The target is bacterial serine acetyltransferase.

Target sequence: MKRMGEKLLDDYFKMRRYMEIRDKVAFFPPLKFLYNFLIDKMREKFIKVYSSDISPRCILGKKVKFPHPLGIVIGNGVTIEDNVSILQNVTIGAYHLDKKTPKTLIKKGTVLCAGAVILGSIEIGENVVIGANSIVSIDIPDNCVVVGVNRIKKKKIFDDYHV

Starting minibinder: DEEEEEARQIFLLLQSRGAELSEEQVERAAERIFNSDDEDAEEDEEVREVLEGVEEIIVQGEEALAR

Co-folded model of the target and the binder:
Amino acid sequence: MKRMGEKLLDDYFKMRRYMEIRDKVAFFPPLKFLYNFLIDKMREKFIKVYSSDISPRCILGKKVKFPHPLGIVIGNGVTIEDNVSILQNVTIGAYHLDKKTPKTLIKKGTVLCAGAVILGSIEIGENVVIGANSIVSIDIPDNCVVVGVNRIKKKKIFDDYHV
Amino acid sequence: DEEEEEARQIFLLLQSRGAELSEEQVERAAERIFNSDDEDAEEDEEVREVLEGVEEIIVQGEEALAR
Repeated sequence: MKRMGEKLLDDYFKMRRYMEIRDKVAFFPPLKFLYNFLIDKMREKFIKVYSSDISPRCILGKKVKFPHPLGIVIGNGVTIEDNVSILQNVTIGAYHLDKKTPKTLIKKGTVLCAGAVILGSIEIGENVVIGANSIVSIDIPDNCVVVGVNRIKKKKIFDDYHV
Repeated sequence: DEEEEEARQIFLLLQSRGAELSEEQVERAAERIFNSDDEDAEEDEEVREVLEGVEEIIVQGEEALAR
């Protein structure tokens, strides 16, 4: 029995194959329409089953892992190598105002913790850990950990006890 | 050029196999998918026959280019 993360990856490859065939048969309208309907149904499935929106135009390695296949968004122009782990509620966009074909690369062994947001046209190196809810928009070298910092402030007490 | 030659080979193969992938058969498969509320619409036998036929043609076109 396959786990849900493995099922998500299988569905991604199926959807990608439909897109590739559609592009190859685009000159023959009945088949183009057939494959467009198939792709639309697969995107509906991703929303209904995984609460996720994963573009068939992104490139996922066959050993990419989804320990919690929920709430994931991966856009066009993103390439993710094998043995990358993508936790729940991760968003990865390849976005850049000055580039016509923005590209984002996430290299092997990297872990994107829950709620991480990857923006821009960047490279994330090998064996990186992107901490939970981190927003990353710059290149990250190999073997690094990206974390947020906490600020601790004493609560001001202005209530009925001002003495 | 290689993408153009591959497309040409696929086009020729689709025309030569018109009896196996008739426009009516393809249109019926599309209607089954469009009208389906099932996430596994591609499991329909008639739909699968069309998809398998197209897959075979794509592979043949790719092999012709490699020669």

All structures and binding outcomes described here were computed, not measured.

The first design combined F11Y, E39D and I58L, and ranked about the same as the start, which remained the baseline. The binder's Y11 still lay against target F27, and its L58 against target I21 and K24. The shorter D39 lost a salt bridge to target K48, with no evident net cost.

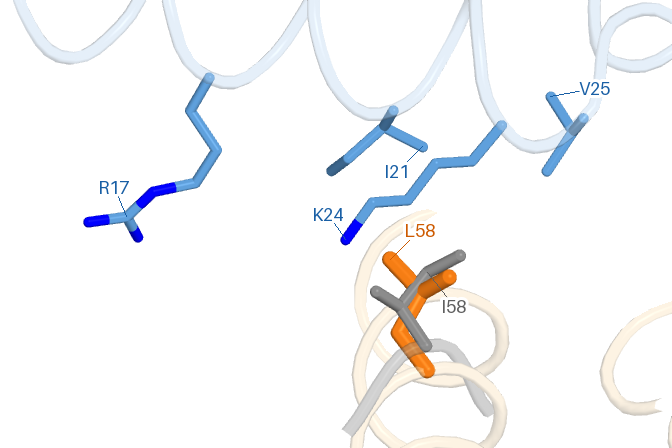
I58L beside target R17, I21, K24 and V25, with the old side chain gray, the new one orange and target residues blue. Only one of the repeated predictions is pictured each time, with dashes for its possible hydrogen bonds; the description keeps to bonds found in a majority of the models.

A29V, in the binder's second helix, was predicted to be neutral and was not kept. Valine packed against target L34, which alanine had only grazed, but binder I33 lost that same partner, perhaps cancelling the gain.

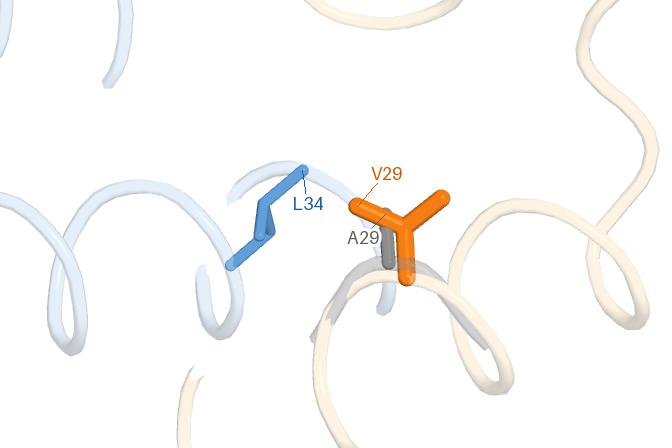
A29V beside target L34.

Together, F11Y, A29E and E55D gave a poorer predicted binder, with no reliable pose. A29E put a charge near the target's hydrophobic L34, and E55D shortened the acid that had paired with target R17. Either might have hurt.

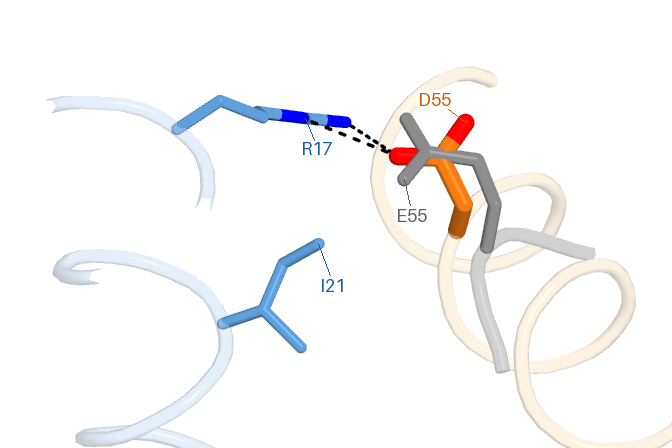
E55D with target R17 and I21.

E55N alone ranked far worse. The model could not place this binder with confidence, but neutral asparagine cannot form the salt bridge that binder E55 had made to target R17, suggesting that the glutamate's charge, reach or both mattered.

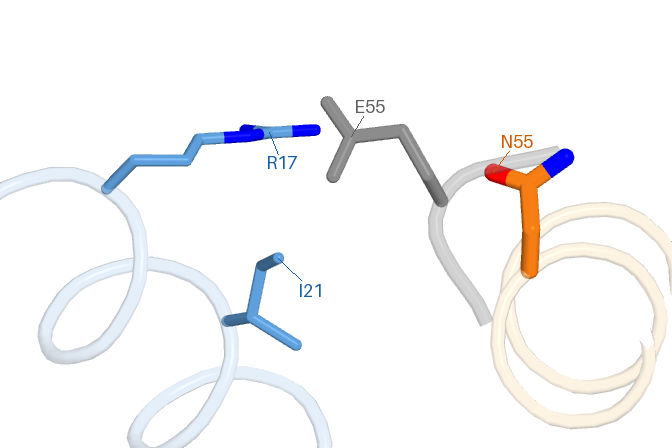
E55N with target R17 and I21.

V26W was predicted to be strongly deleterious, and its pose was uncertain. In the baseline, this second-helix valine nestled against target P30, L31 and L34, where tryptophan was probably too bulky.

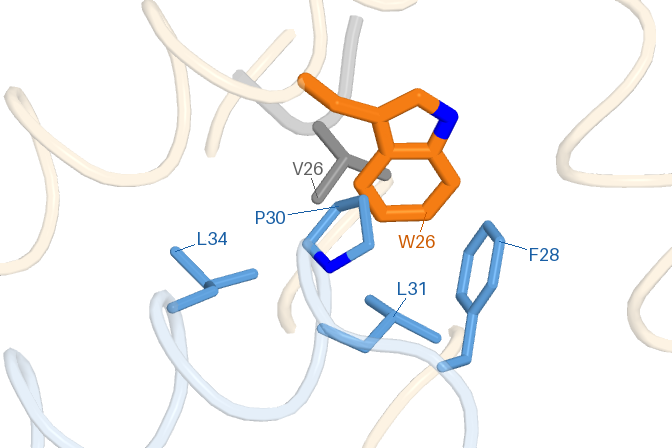
V26W laid onto the earlier design's pose, with target F28, P30, L31 and L34.

A41P, in the loop between the binder's second and third helices, ranked better and became the baseline. Alanine had made no lasting contact, whereas proline rested against target L38. Nearby, binder D40 switched its salt bridge from target K45 to K14, and binder E42 gave up K14 for a hydrogen bond to target Y18. Proline restricts the backbone, so it may have steadied the loop while adding hydrophobic contact.

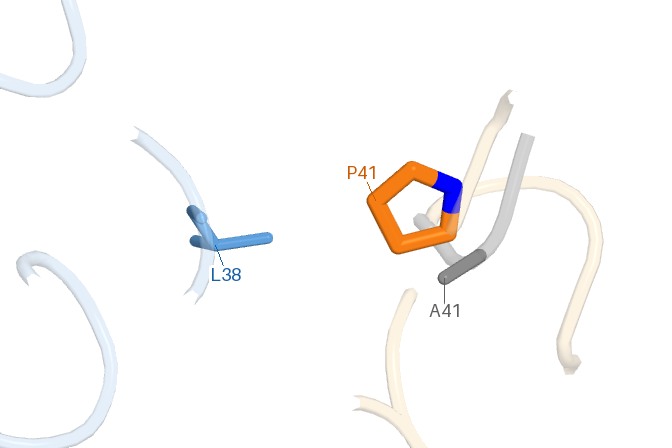
A41P beside target L38.

The design with E23A, E39D and L51M was a far poorer predicted binder and yielded no dependable pose. Binder E23 had touched target P30, E39 had only brushed the target, and L51 had packed against target Y35 and L38. Flexible methionine may have fitted there less well, but the swaps could not be separated.

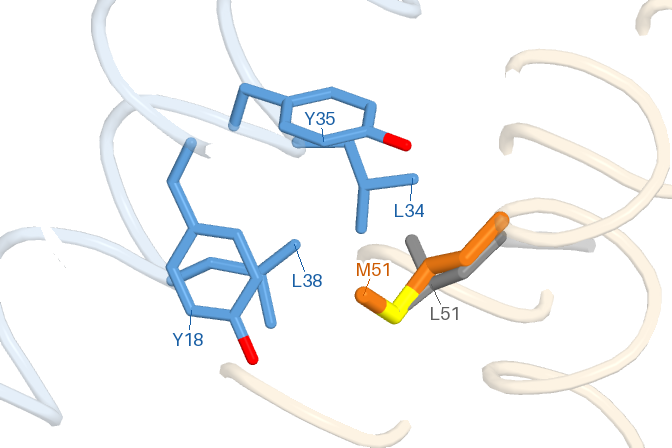
L51M among target Y18, L34, Y35 and L38.

E23Y, L51K and V54K also ranked far worse, again without a trustworthy pose. The binder's L51 and V54, both in the third helix, had covered target L31, Y35 and L38 between them. Lysines would bring charge onto this hydrophobic patch of an already basic target, a plausible reason for the decline.

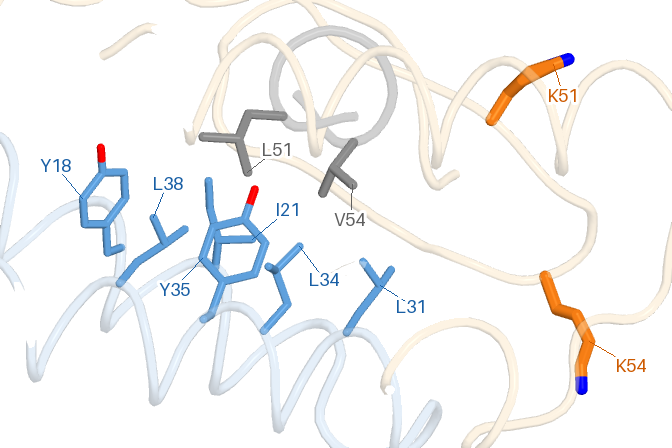
V54K and L51K laid onto the earlier design's pose, with target Y18, I21, L31, L34, Y35 and L38.

Pairing I10Y with E42Y was predicted to be deleterious. In the binder's first helix, I10 had leaned on target K24, but tyrosine found no steady partner. In the loop, Y42 merely skimmed target Y18, where glutamate had formed a hydrogen bond. The salt bridges from binder E6 to target K24 and binder D40 to target K14 vanished too.

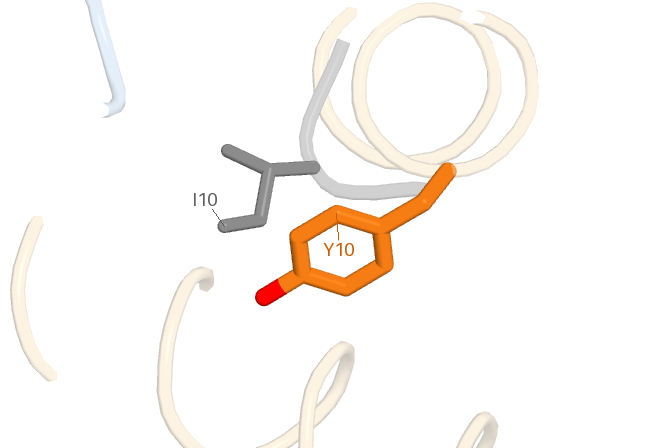
I10Y, with the old binder laid onto the new pose and no target residue close enough to be drawn.

F34Y with L51D ranked far worse, and the pose was unresolved. Binder F34 had packed against target F37, and tyrosine preserves that ring. L51D was the harsher change, since an aspartate against target Y35 and L38 would shed water with little in return, though neither swap was tested alone.

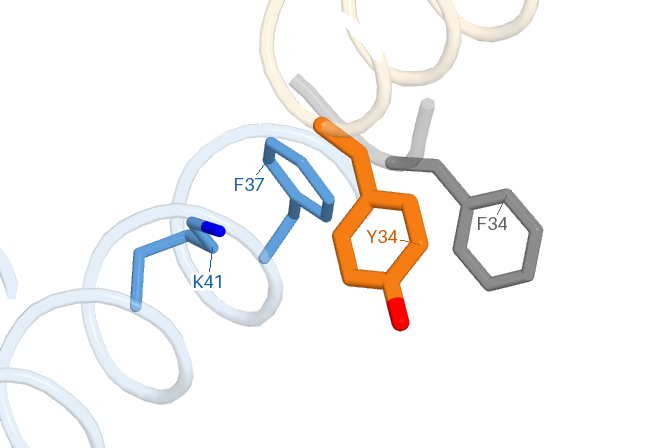
F34Y near target F37 and K41.

D40W, E42W and L51F produced a much poorer predicted binder that could not be placed reliably. The tryptophans removed the loop acids that had engaged target K14 and Y18, while phenylalanine enlarged the side chain facing target Y35 and L38. Lost polar contacts and crowding were both possible causes.

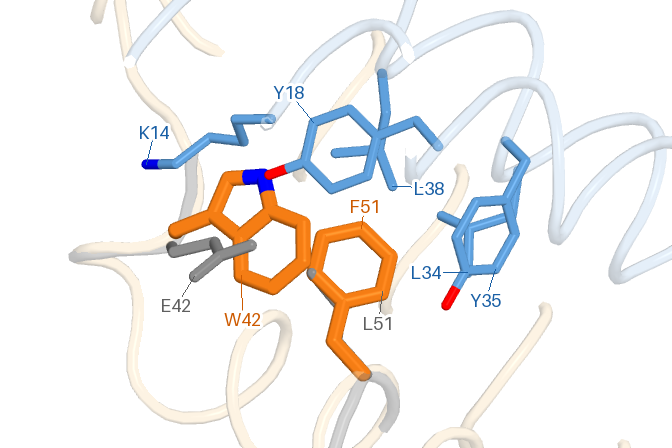
L51F and E42W laid onto the earlier design's pose, with target K14, Y18, L34, Y35 and L38.

D1S with L13F was predicted to be beneficial, and both swaps entered the baseline. Binder position 1 had no stable contact before or after. In the first helix, L13 had also lacked a partner, but phenylalanine met target F27, F28 and L31, an aromatic and hydrophobic cluster well suited to its ring. That made L13F the likelier contributor, although it was not isolated.

The pose shifted as well. Binder Q9 and I10 reached target P30, and I10 also met target L31. Meanwhile binder E6 lost its salt bridge to target K24, and binder L14 and E23 let go of target L31 and P30, respectively.

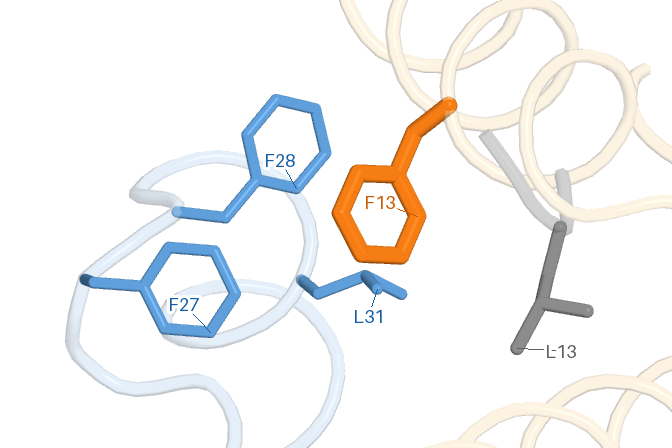
L13F with target F27, F28 and L31, with the old binder laid onto the new pose.

E6Q left the ranking essentially unchanged and was dropped. Binder E6 now only grazed target P30 and F33, as did glutamine, so its charge seemed dispensable in this pose.

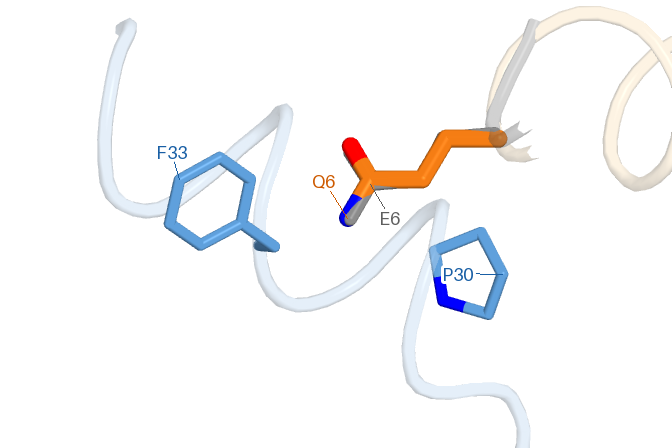
E6Q near target P30 and F33.

The combination of I10L, E55D and E62G ranked far worse. Binder L10 kept target L31 but lost P30. Binder D55 retained the salt bridge to target R17, yet no longer packed against R17 and I21, suggesting that glutamate's length had been useful. Glycine, which also tends to weaken helices, removed binder E62's packing and salt bridge with target K24.

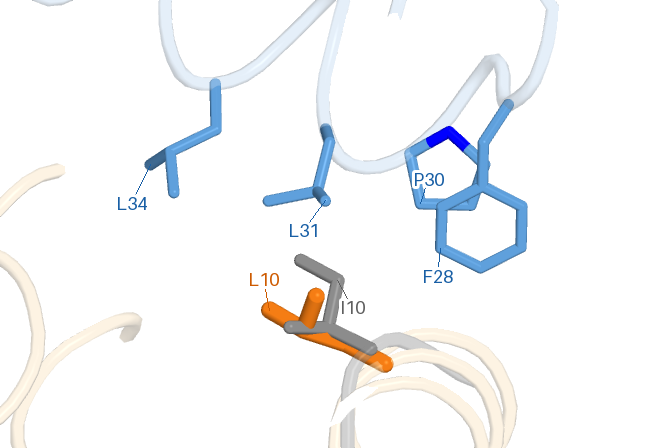
I10L among target F28, P30, L31 and L34.

D38W, L51I and E62Y were predicted to be strongly deleterious together. The binder's loop lost a backbone hydrogen bond from position 38 to target K41. Binder I51 kept leucine's current partners, target Y18 and L38, while binder Y62 still lay against target K24 but could not form a salt bridge. The lost polar contacts offered the most visible explanation.

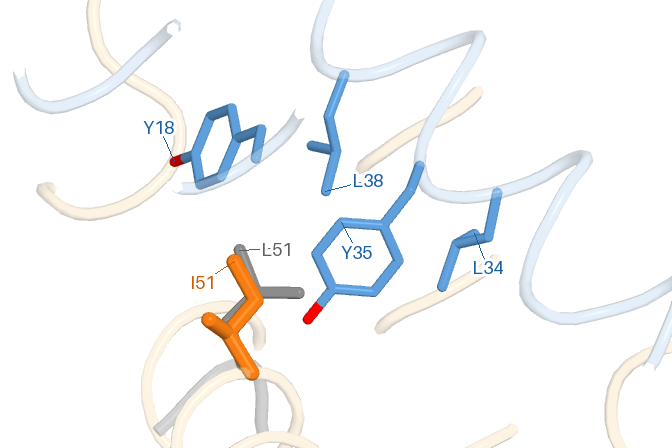
L51I among target Y18, L34, Y35 and L38.

A30V, F34Y and I58V made a better predicted binder, and all were kept. Binder position 30 had no persistent target contact either way. Binder Y34 held target L34 and F37 but lost F33, and the smaller V58 held target K24 but lost V25. Elsewhere, binder E6 settled onto target P30 and binder L51 regained target Y35, while binder E39 lost a salt bridge to target K48. These contacts did not clearly explain the gain. Still, tyrosine's tolerance here pointed toward L51D as the trouble in their earlier pairing.

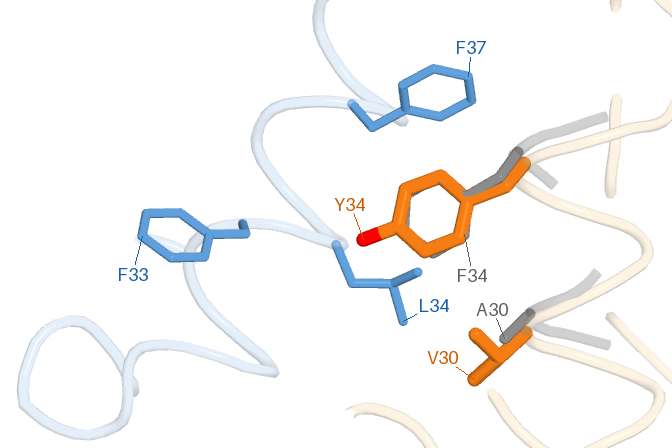
F34Y and A30V near target F33, L34 and F37.

That design was the best overall. Carrying D1S, L13F, A30V, F34Y, A41P and I58V, it ranked far better than the start and had a confidently predicted interface.

Final sequence: SEEEEEARQIFLFLQSRGAELSEEQVERAVERIYNSDDEDPEEDEEVREVLEGVEEIVVQGEEALAR

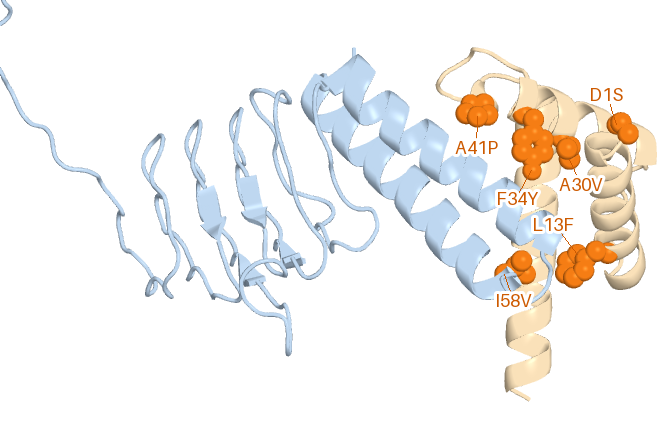
The whole final complex, with the target pale blue, the binder pale orange and side chains that differ from the start as orange spheres.

So what did this target want? The predictions favored a hydrophobic center bordered by acids. In the binder's first helix, that meant isoleucine at 10 against target P30 and L31, and an aromatic ring at 13 against target F27, F28 and L31. In the second, binder I33 and an aromatic residue at 34 covered target L34 and F37. In the third, the aliphatic L51 and V54 together covered target Y18, L31, Y35 and L38.

The binder's loop did best with proline at 41 against target L38, flanked by D40 pairing with target K14 and K45 and by E42 hydrogen-bonding to target Y18. Backbone hydrogen bonds from binder S36 and D38 held target K41. Glutamates were favored at binder positions 55 and 62, reaching target R17 and K24.

The predictions argued against tryptophan at binder position 26 and asparagine at 55, each tested alone. Evidence from combined swaps also discouraged charges on the hydrophobic center, aromatics in place of the contacting acids, and any of the tested replacements for binder L51.